Designing a minibinder against a DUF2513 domain-containing protein

Target sequence: MHDLHIDDFFKDAARILLQLYMAFPRPILLIAEDISGPDTPDEYGLHSPRHQACLATMLWLAEEGWLRYESQLRQEGLDQAVLTARSVARLSASASPGVSRAHELADLIRHGTSDALRTWMQALLFPH

Starting minibinder, 78 residues: SELEARQAALKRLAEQAERTKSEQARRAMPLMARLIASGATVEELSRLKRRIEERVKLKPEDLRVFEEIIREIKEAKQ

Predicted starting complex, target first:
Amino acid sequence: MHDLHIDDFFKDAARILLQLYMAFPRPILLIAEDISGPDTPDEYGLHSPRHQACLATMLWLAEEGWLRYESQLRQEGLDQAVLTARSVARLSASASPGVSRAHELADLIRHGTSDALRTWMQALLFPH
Amino acid sequence: SELEARQAALKRLAEQAERTKSEQARRAMPLMARLIASGATVEELSRLKRRIEERVKLKPEDLRVFEEIIREIKEAKQ
Repeated sequence: MHDLHIDDFFKDAARILLQLYMAFPRPILLIAEDISGPDTPDEYGLHSPRHQACLATMLWLAEEGWLRYESQLRQEGLDQAVLTARSVARLSASASPGVSRAHELADLIRHGTSDALRTWMQALLFPH
Repeated sequence: SELEARQAALKRLAEQAERTKSEQARRAMPLMARLIASGATVEELSRLKRRIEERVKLKPEDLRVFEEIIREIKEAKQ
């Protein structure tokens, strides 16, 4: 449970940033179900803790200056979400000749282990 | 009443989700339904419809359902 919660945060953050990068500079409707998976609200209209954690990650990324957005769409996502200049600068930087850090991130999401993705995302989000 | 209009809209969205041949429209209808059920304003519902249209080209019958439910909720508020 302890490491799974943090692993989920890094996985969600990675997917959020990549989706926004691929759309940049166009603002999009960032939908939590596109990131953390399908989720049907319970009888009280509440989404699962996993879905709520994904929304919290979106909001945390916004508060920390990685993305901006116009409004929150109830429990479903963020409307008009777009990367900030800081995010674009870091993700568009070269990792190797002809390969951006965003390309590296896409590869890690598709093929990497949770540990590799966590390490990479930790360096991106929490630099020295 | 507005409550009755919202309940009718939820039924209509569920029926259209079963009927539509568009997978993208079928995925969008539960999202609209969740906003309606949570009490989203006519402005919020209209904004969501516009964002859905930006993501996928809706067939006329699917678009008409979204337009009609929003109109009926708006009219019930008056």

The site combines the target's hydrophobic Leu29, Ile31 and Leu73 with acidic Glu33, Asp34, Glu76 and Asp79, and a loop bearing Arg74. The binder meets it with helices 2 and 3, and is the first running best. All structures and binding changes here are a computational model's predictions, not observations.

1. L31P/A40F scores far below the starting design. Binder Leu31, in helix 2, rests against target Glu76, while Ala40, in the following loop, grazes target Arg74. The mutant has no reliable placement on the target. Proline may disrupt the helix, or phenylalanine may crowd the loop.

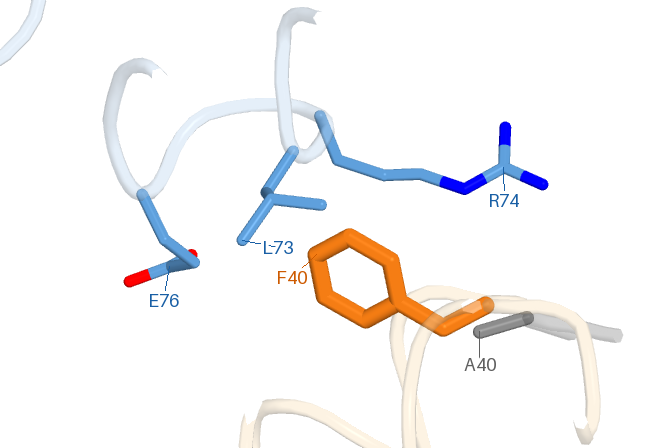
A40F near target Leu73, Arg74 and Glu76, with the old side chain gray, the new one orange and target residues blue. Only one of the repeated predictions is pictured each time, with dashes for its possible hydrogen bonds; a bond that most other predictions lack is treated as absent in the text.

2. L35Y/L48F is far inferior by the score. Binder Leu35, in helix 2, lies against target Leu73 and Arg74, and Leu48, in helix 3, just reaches target Leu29 and Leu73. With aromatic rings at both positions, the binding geometry is uncertain, perhaps for lack of room.

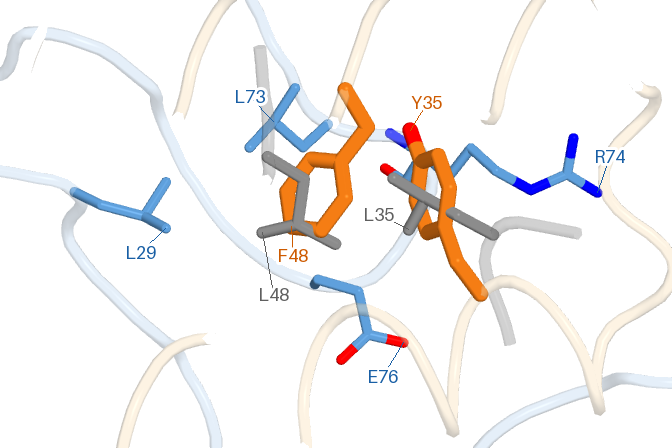
L35Y/L48F beside target Leu29, Leu73, Arg74 and Glu76.

3. L31N/A40V is computed to be strongly unfavorable. The model cannot settle on a complex. Asparagine is shorter and more polar than the leucine that meets target Glu76, and valine adds branching near target Arg74. The same positions change as in mutant 1, so their effects remain entangled.

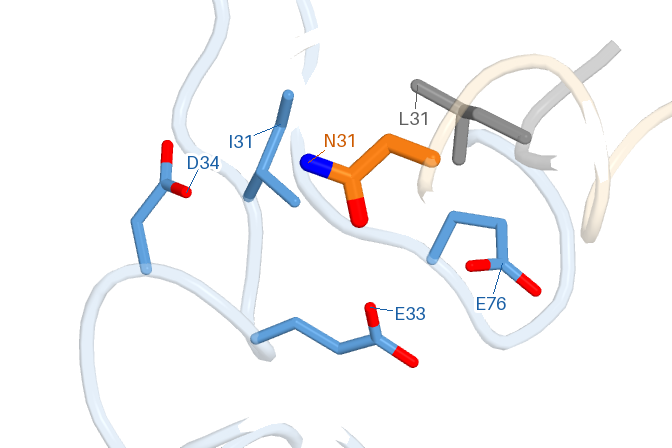
L31N with target Ile31, Glu33, Asp34 and Glu76.

4. S38N/L48I scores below the running best. Binder Ser38, late in helix 2, only brushes target Arg74, whereas Asn38 hydrogen-bonds to it through its own backbone. Ile48 also sits more closely against target Leu29 and Leu73. However, binder Leu35 loses its packing on target Arg74, a loss that may outweigh the gains.

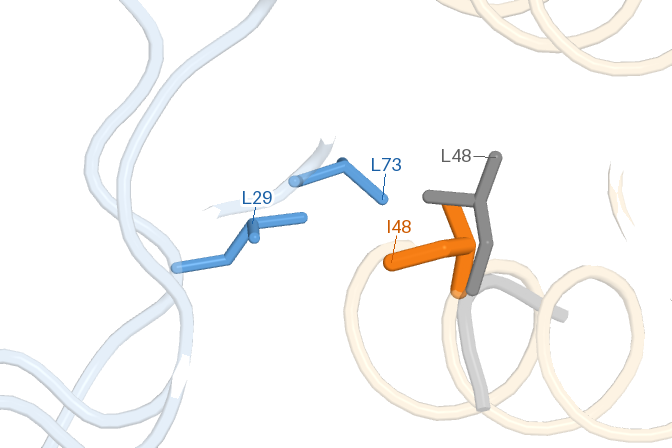
L48I next to target Leu29 and Leu73.

5. L35F/L48F is expected to hurt binding greatly. As in mutant 2, rings replace the leucines around target Leu73, and no dependable arrangement emerges. Tyrosine's hydroxyl therefore seems not to be the main difficulty there. Bulk is a plausible cause, although the shared Phe48 could explain both results.

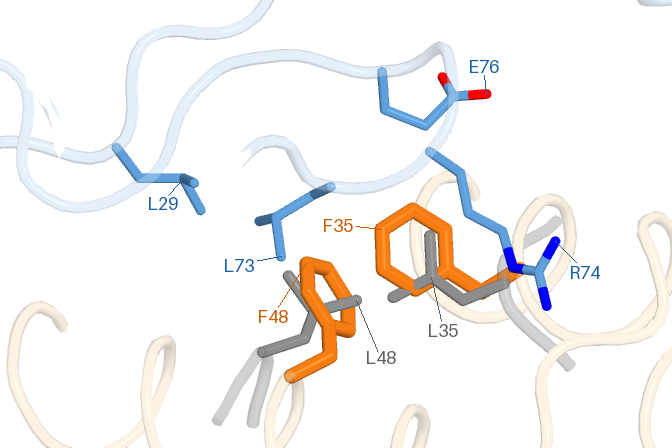
L35F/L48F among target Leu29, Leu73, Arg74 and Glu76.

6. T41I/E44V falls far below the running best in score. Binder Thr41, in the loop, has only marginal contact with target Arg74, but Glu44, in helix 3, forms a salt bridge with it. The mutant's position is unresolved. Valine cannot pair with arginine, which suggests a cause without clearing Ile41.

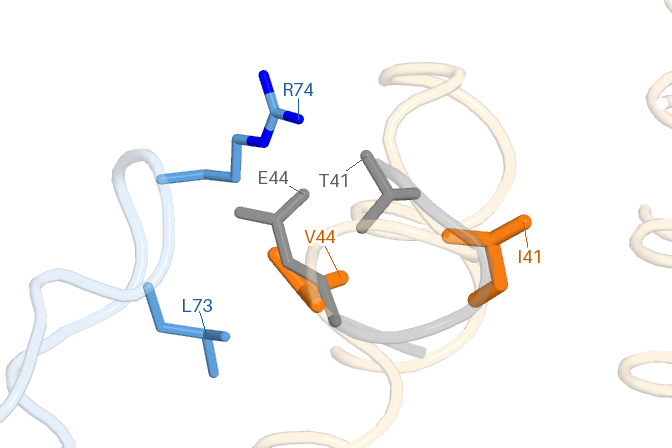
T41I/E44V, overlaid on the earlier design's pose, near target Leu73 and Arg74.

7. A40W/T41D is, by the score, greatly inferior. Both original loop residues merely skim target Arg74, and the mutant is not placed with confidence. Aspartate might in principle attract that arginine, but here it arrives with a large indole that may distort the loop.

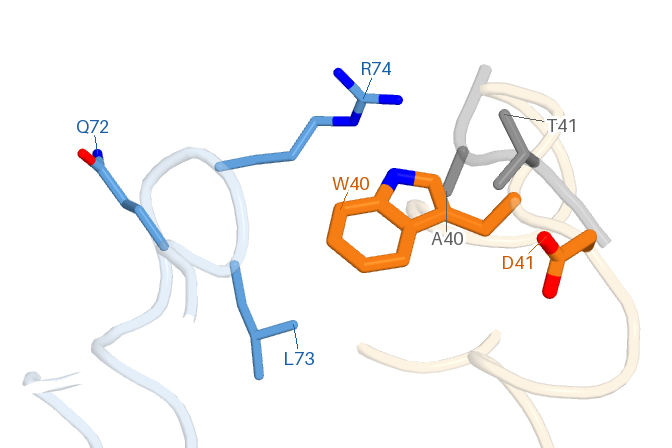
A40W/T41D alongside target Gln72, Leu73 and Arg74.

8. R34Q/R47Y is computed to be highly unfavorable. Binder Arg34, in helix 2, makes salt bridges with target Glu33 and Glu76 and leans on target Pro41 and His47. Binder Arg47, in helix 3, pairs with target Asp79. The mutant lacks a credible docking, plausibly because neutral residues cannot complement these acids.

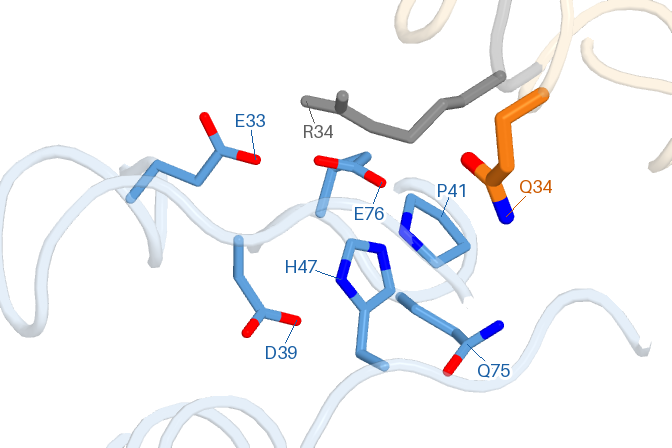
R34Q facing target Glu33, Asp39, Pro41, His47, Gln75 and Glu76.

9. A33G/L35Q scores above the starting design and becomes the running best. Gln35 keeps the leucine's packing on target Leu73 and adds a hydrogen bond to the backbone of target Arg74. Glutamine may suit this spot because its methylenes can pack while its amide reaches a polar partner.

Elsewhere, binder Leu31 and Leu48 settle against target Leu73, and binder Arg55 against target Leu29, while binder Arg34 stops packing on target Glu76 but keeps the salt bridge. Binder position 33 has no lasting target contact before or after, yet an indirect contribution from glycine cannot be excluded.

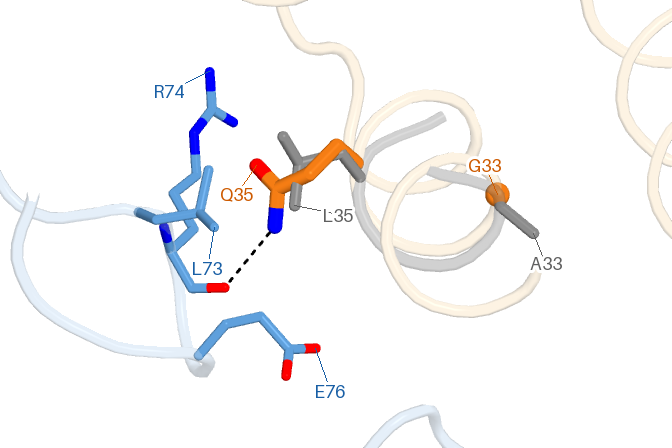
A33G/L35Q with target Leu73, Arg74 and Glu76.

10. S38G/R55K scores far below the new running best. In that design, binder Ser38 hydrogen-bonds through its backbone to target Arg74. Binder Arg55, in helix 3, lies along target Leu29, hydrogen-bonds to its backbone and pairs with target Asp34. The mutant has no trustworthy bound structure. Lysine may be unable to reproduce the guanidinium's bonding, and glycine may loosen the helix end.

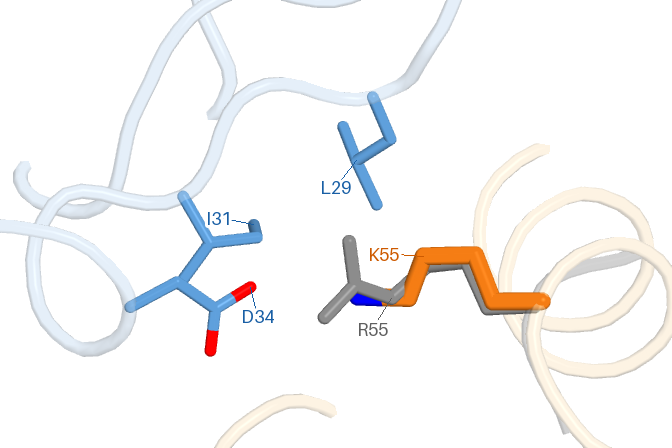
R55K, superimposed on the earlier design's pose, beside target Leu29, Ile31 and Asp34.

11. R47K/E75K scores about level with the running best, which is retained. Binder Arg47 by now only grazes target Asp79, and Lys47 similarly brushes target Glu70 and Asp79. Binder position 75, in helix 4, makes no persistent contact with either side chain. Binder Leu31 gains packing on target Ile31. Preserving the charge at a lightly engaged position may explain the tolerance.

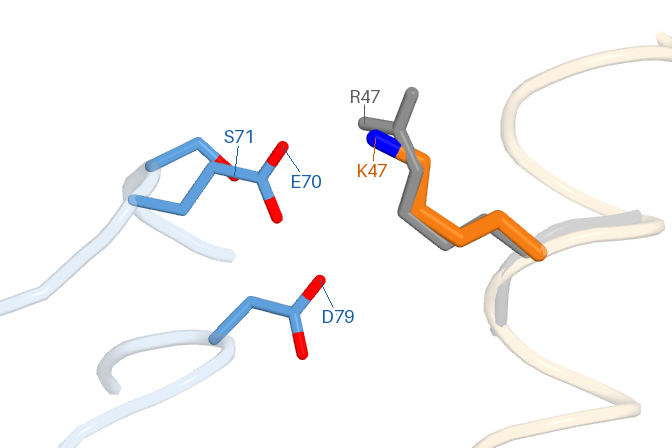
R47K near target Glu70, Ser71 and Asp79.

12. R34K/R51E is expected to hurt binding severely. Binder Arg51, in helix 3, packs against target Leu29, Asp79 and Gln80, with a salt bridge to the aspartate and a hydrogen bond to the glutamine. The model finds no convincing fit for the mutant. Glu51 would probably repel target Asp79, while Lys34 may span target Glu33 and Glu76 less well than arginine.

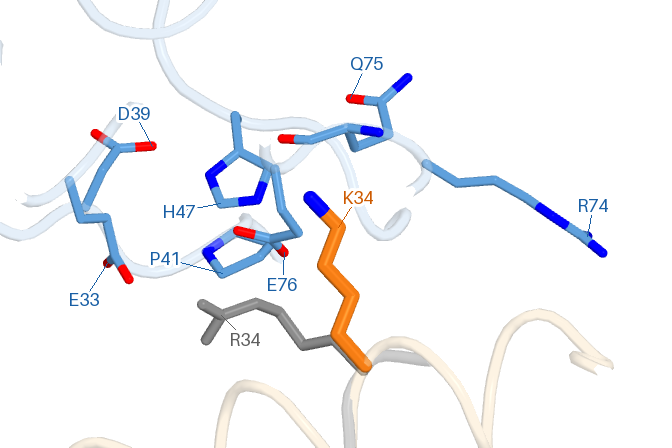
R34K, laid over the earlier design's pose, with target Glu33, Asp39, Pro41, His47, Arg74, Gln75 and Glu76.

13. E44D/R55Q is inferior to the running best by the score. Asp44 loses the salt bridge to target Arg74, presumably because it is too short. Gln55 preserves the packing and backbone hydrogen bond at target Leu29 and adds contact with target Ile28, but gives up the salt bridge to target Asp34.

Binder Leu31 gains target Ile31, yet it and binder Leu48 both leave target Leu73, and binder Arg34 leaves target His47. Lost charge pairing and looser packing could both contribute.

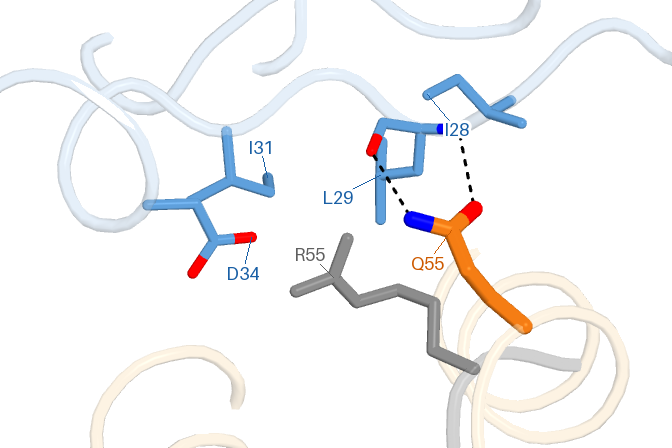
R55Q against target Ile28, Leu29, Ile31 and Asp34.

14. L31G/L48I is computed to be very unfavorable. Both binder leucines cover target Leu73, with Leu31 also meeting target Glu76, and the mutant's orientation is indeterminate. Ile48 allows a defined complex in mutant 4, albeit in another background, so removing the side chain at 31 is the likelier cause.

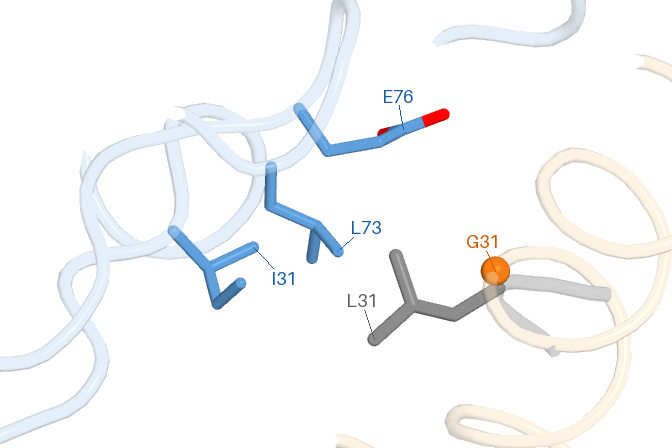
L31G, mapped onto the earlier design's pose, near target Ile31, Leu73 and Glu76.

15. S38I/R47S scores far below the running best. Binder Ser38 has its backbone bond to target Arg74, and Arg47 lightly touches target Asp79. No well-supported complex results from the substitutions. Branched isoleucine might crowd the backbone contact, and serine, unlike the lysine in mutant 11, removes a positive charge near the acid.

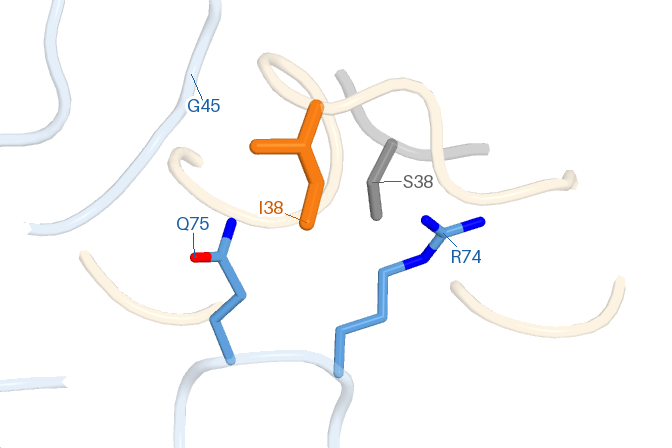
S38I beside target Gly45, Arg74 and Gln75.

16. Q35W/G39E is much inferior by the score. Binder Gln35 packs on target Leu73 and bonds to the backbone of target Arg74, which the binder's loop residue Gly39 just touches. How the mutant would sit is unclear. Every aromatic tried at 35 accompanies a steep fall, consistent with limited space, though losing glycine could also strain the loop.

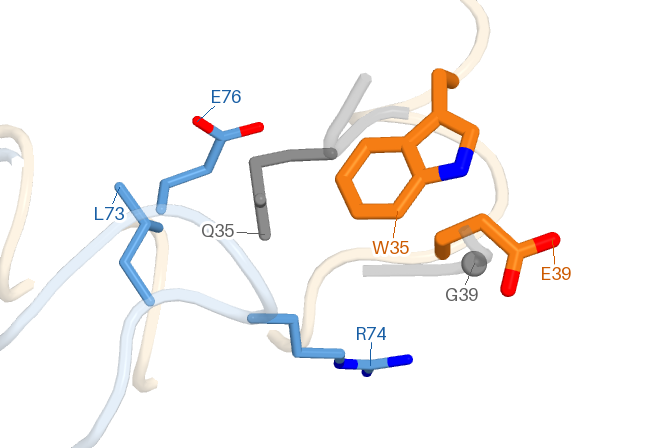
Q35W/G39E, placed on the earlier design's pose, with target Leu73, Arg74 and Glu76.

17. S38E/A40S is expected to hurt considerably. Both positions border target Arg74, binder Ser38 through its backbone bond and Ala40 through a glancing contact. Although glutamate offers a complementary charge, the prediction yields no secure placement. The contacts do not explain why.

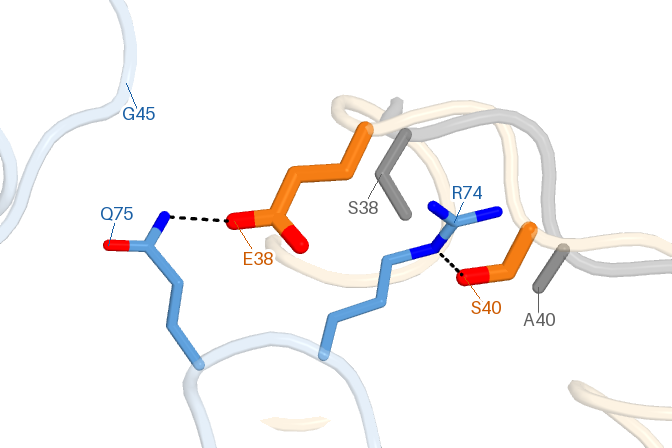
S38E/A40S near target Gly45, Arg74 and Gln75.

18. R34Q/E44S is computed to be markedly unfavorable. It neutralizes binder Arg34, the partner of target Glu33 and Glu76, and binder Glu44, the partner of target Arg74. The bound arrangement becomes uncertain. The result agrees with mutants 6 and 8 in suggesting that these charge pairs help locate the binder.

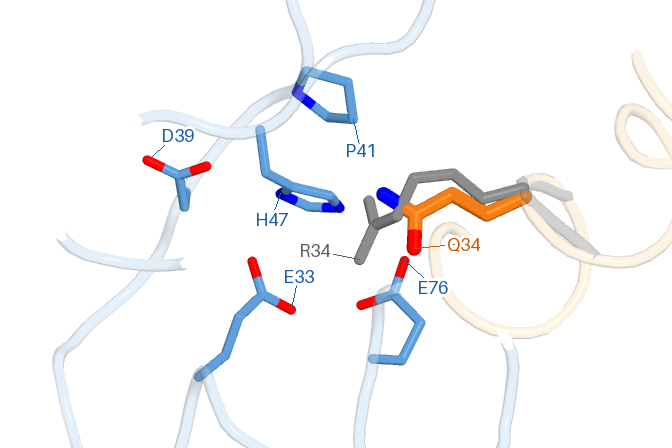
R34Q, set on the earlier design's pose, facing target Glu33, Asp39, Pro41, His47 and Glu76.

19. P30L/K77A scores above the running best and replaces it. Neither binder position 30, in helix 2, nor 77, in helix 4, has sustained target contact before or after. Even so, binder Arg47 regains its salt bridge to target Asp79 and Arg55 packs on target Ile31, while binder Arg34 loses target His47. Replacing a helical proline may steady the binding surface, but neither mutation is tested alone.

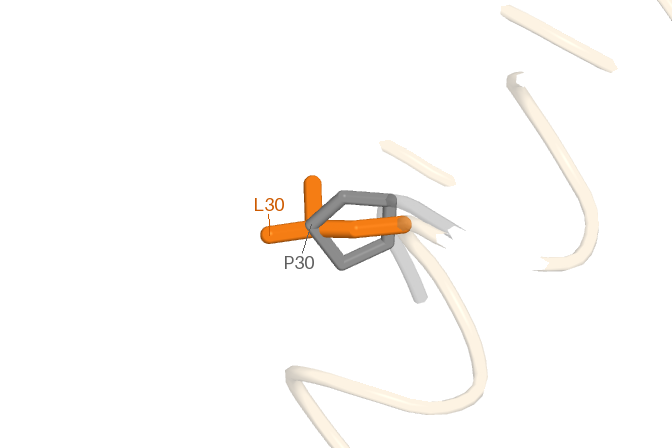
P30L, with no target residue close enough to be drawn.

The overall best is mutant 19, which carries P30L/A33G/L35Q/K77A. It scores far above the start, and its interface is predicted with confidence.

Final sequence: SELEARQAALKRLAEQAERTKSEQARRAMLLMGRQIASGATVEELSRLKRRIEERVKLKPEDLRVFEEIIREIKEAAQ

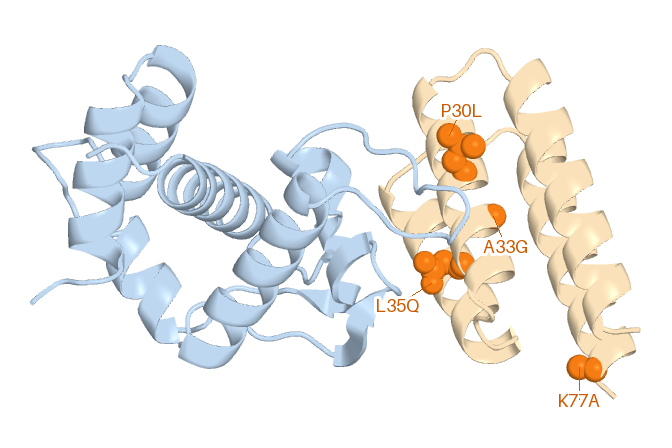
The final complex, with the target pale blue, the binder pale orange and side chains that differ from the start as orange spheres.

What does this target want? Because the mutations come in pairs, the preferences at individual positions are inferences. The predictions favor arginines facing the target's acids: binder Arg34 at Glu33 and Glu76, Arg51 at Asp79 and Gln80, and Arg55 at Asp34 and Leu29. In the final model, binder Arg27 also pairs with target Asp34. At binder position 47, near target Asp79, either arginine or lysine appears acceptable.

Around target Leu73, they favor leucines at binder positions 31 and 48, with glutamine at 35 to combine packing with a hydrogen bond to the backbone of target Arg74. That arginine is also served by the full reach of binder Glu44 and the backbone of binder Ser38. Away from the interface, the favored design has leucine in place of proline at binder position 30.

The predictions argue against aromatic rings at binder positions 35 and 48, shortening or neutralizing the main salt-bridge partners, reversing the charge at 51, and replacing Leu31 with proline, asparagine or glycine. They also favor leaving binder residues 38 to 41 as they are, since every mutant that alters this stretch scores below its parent.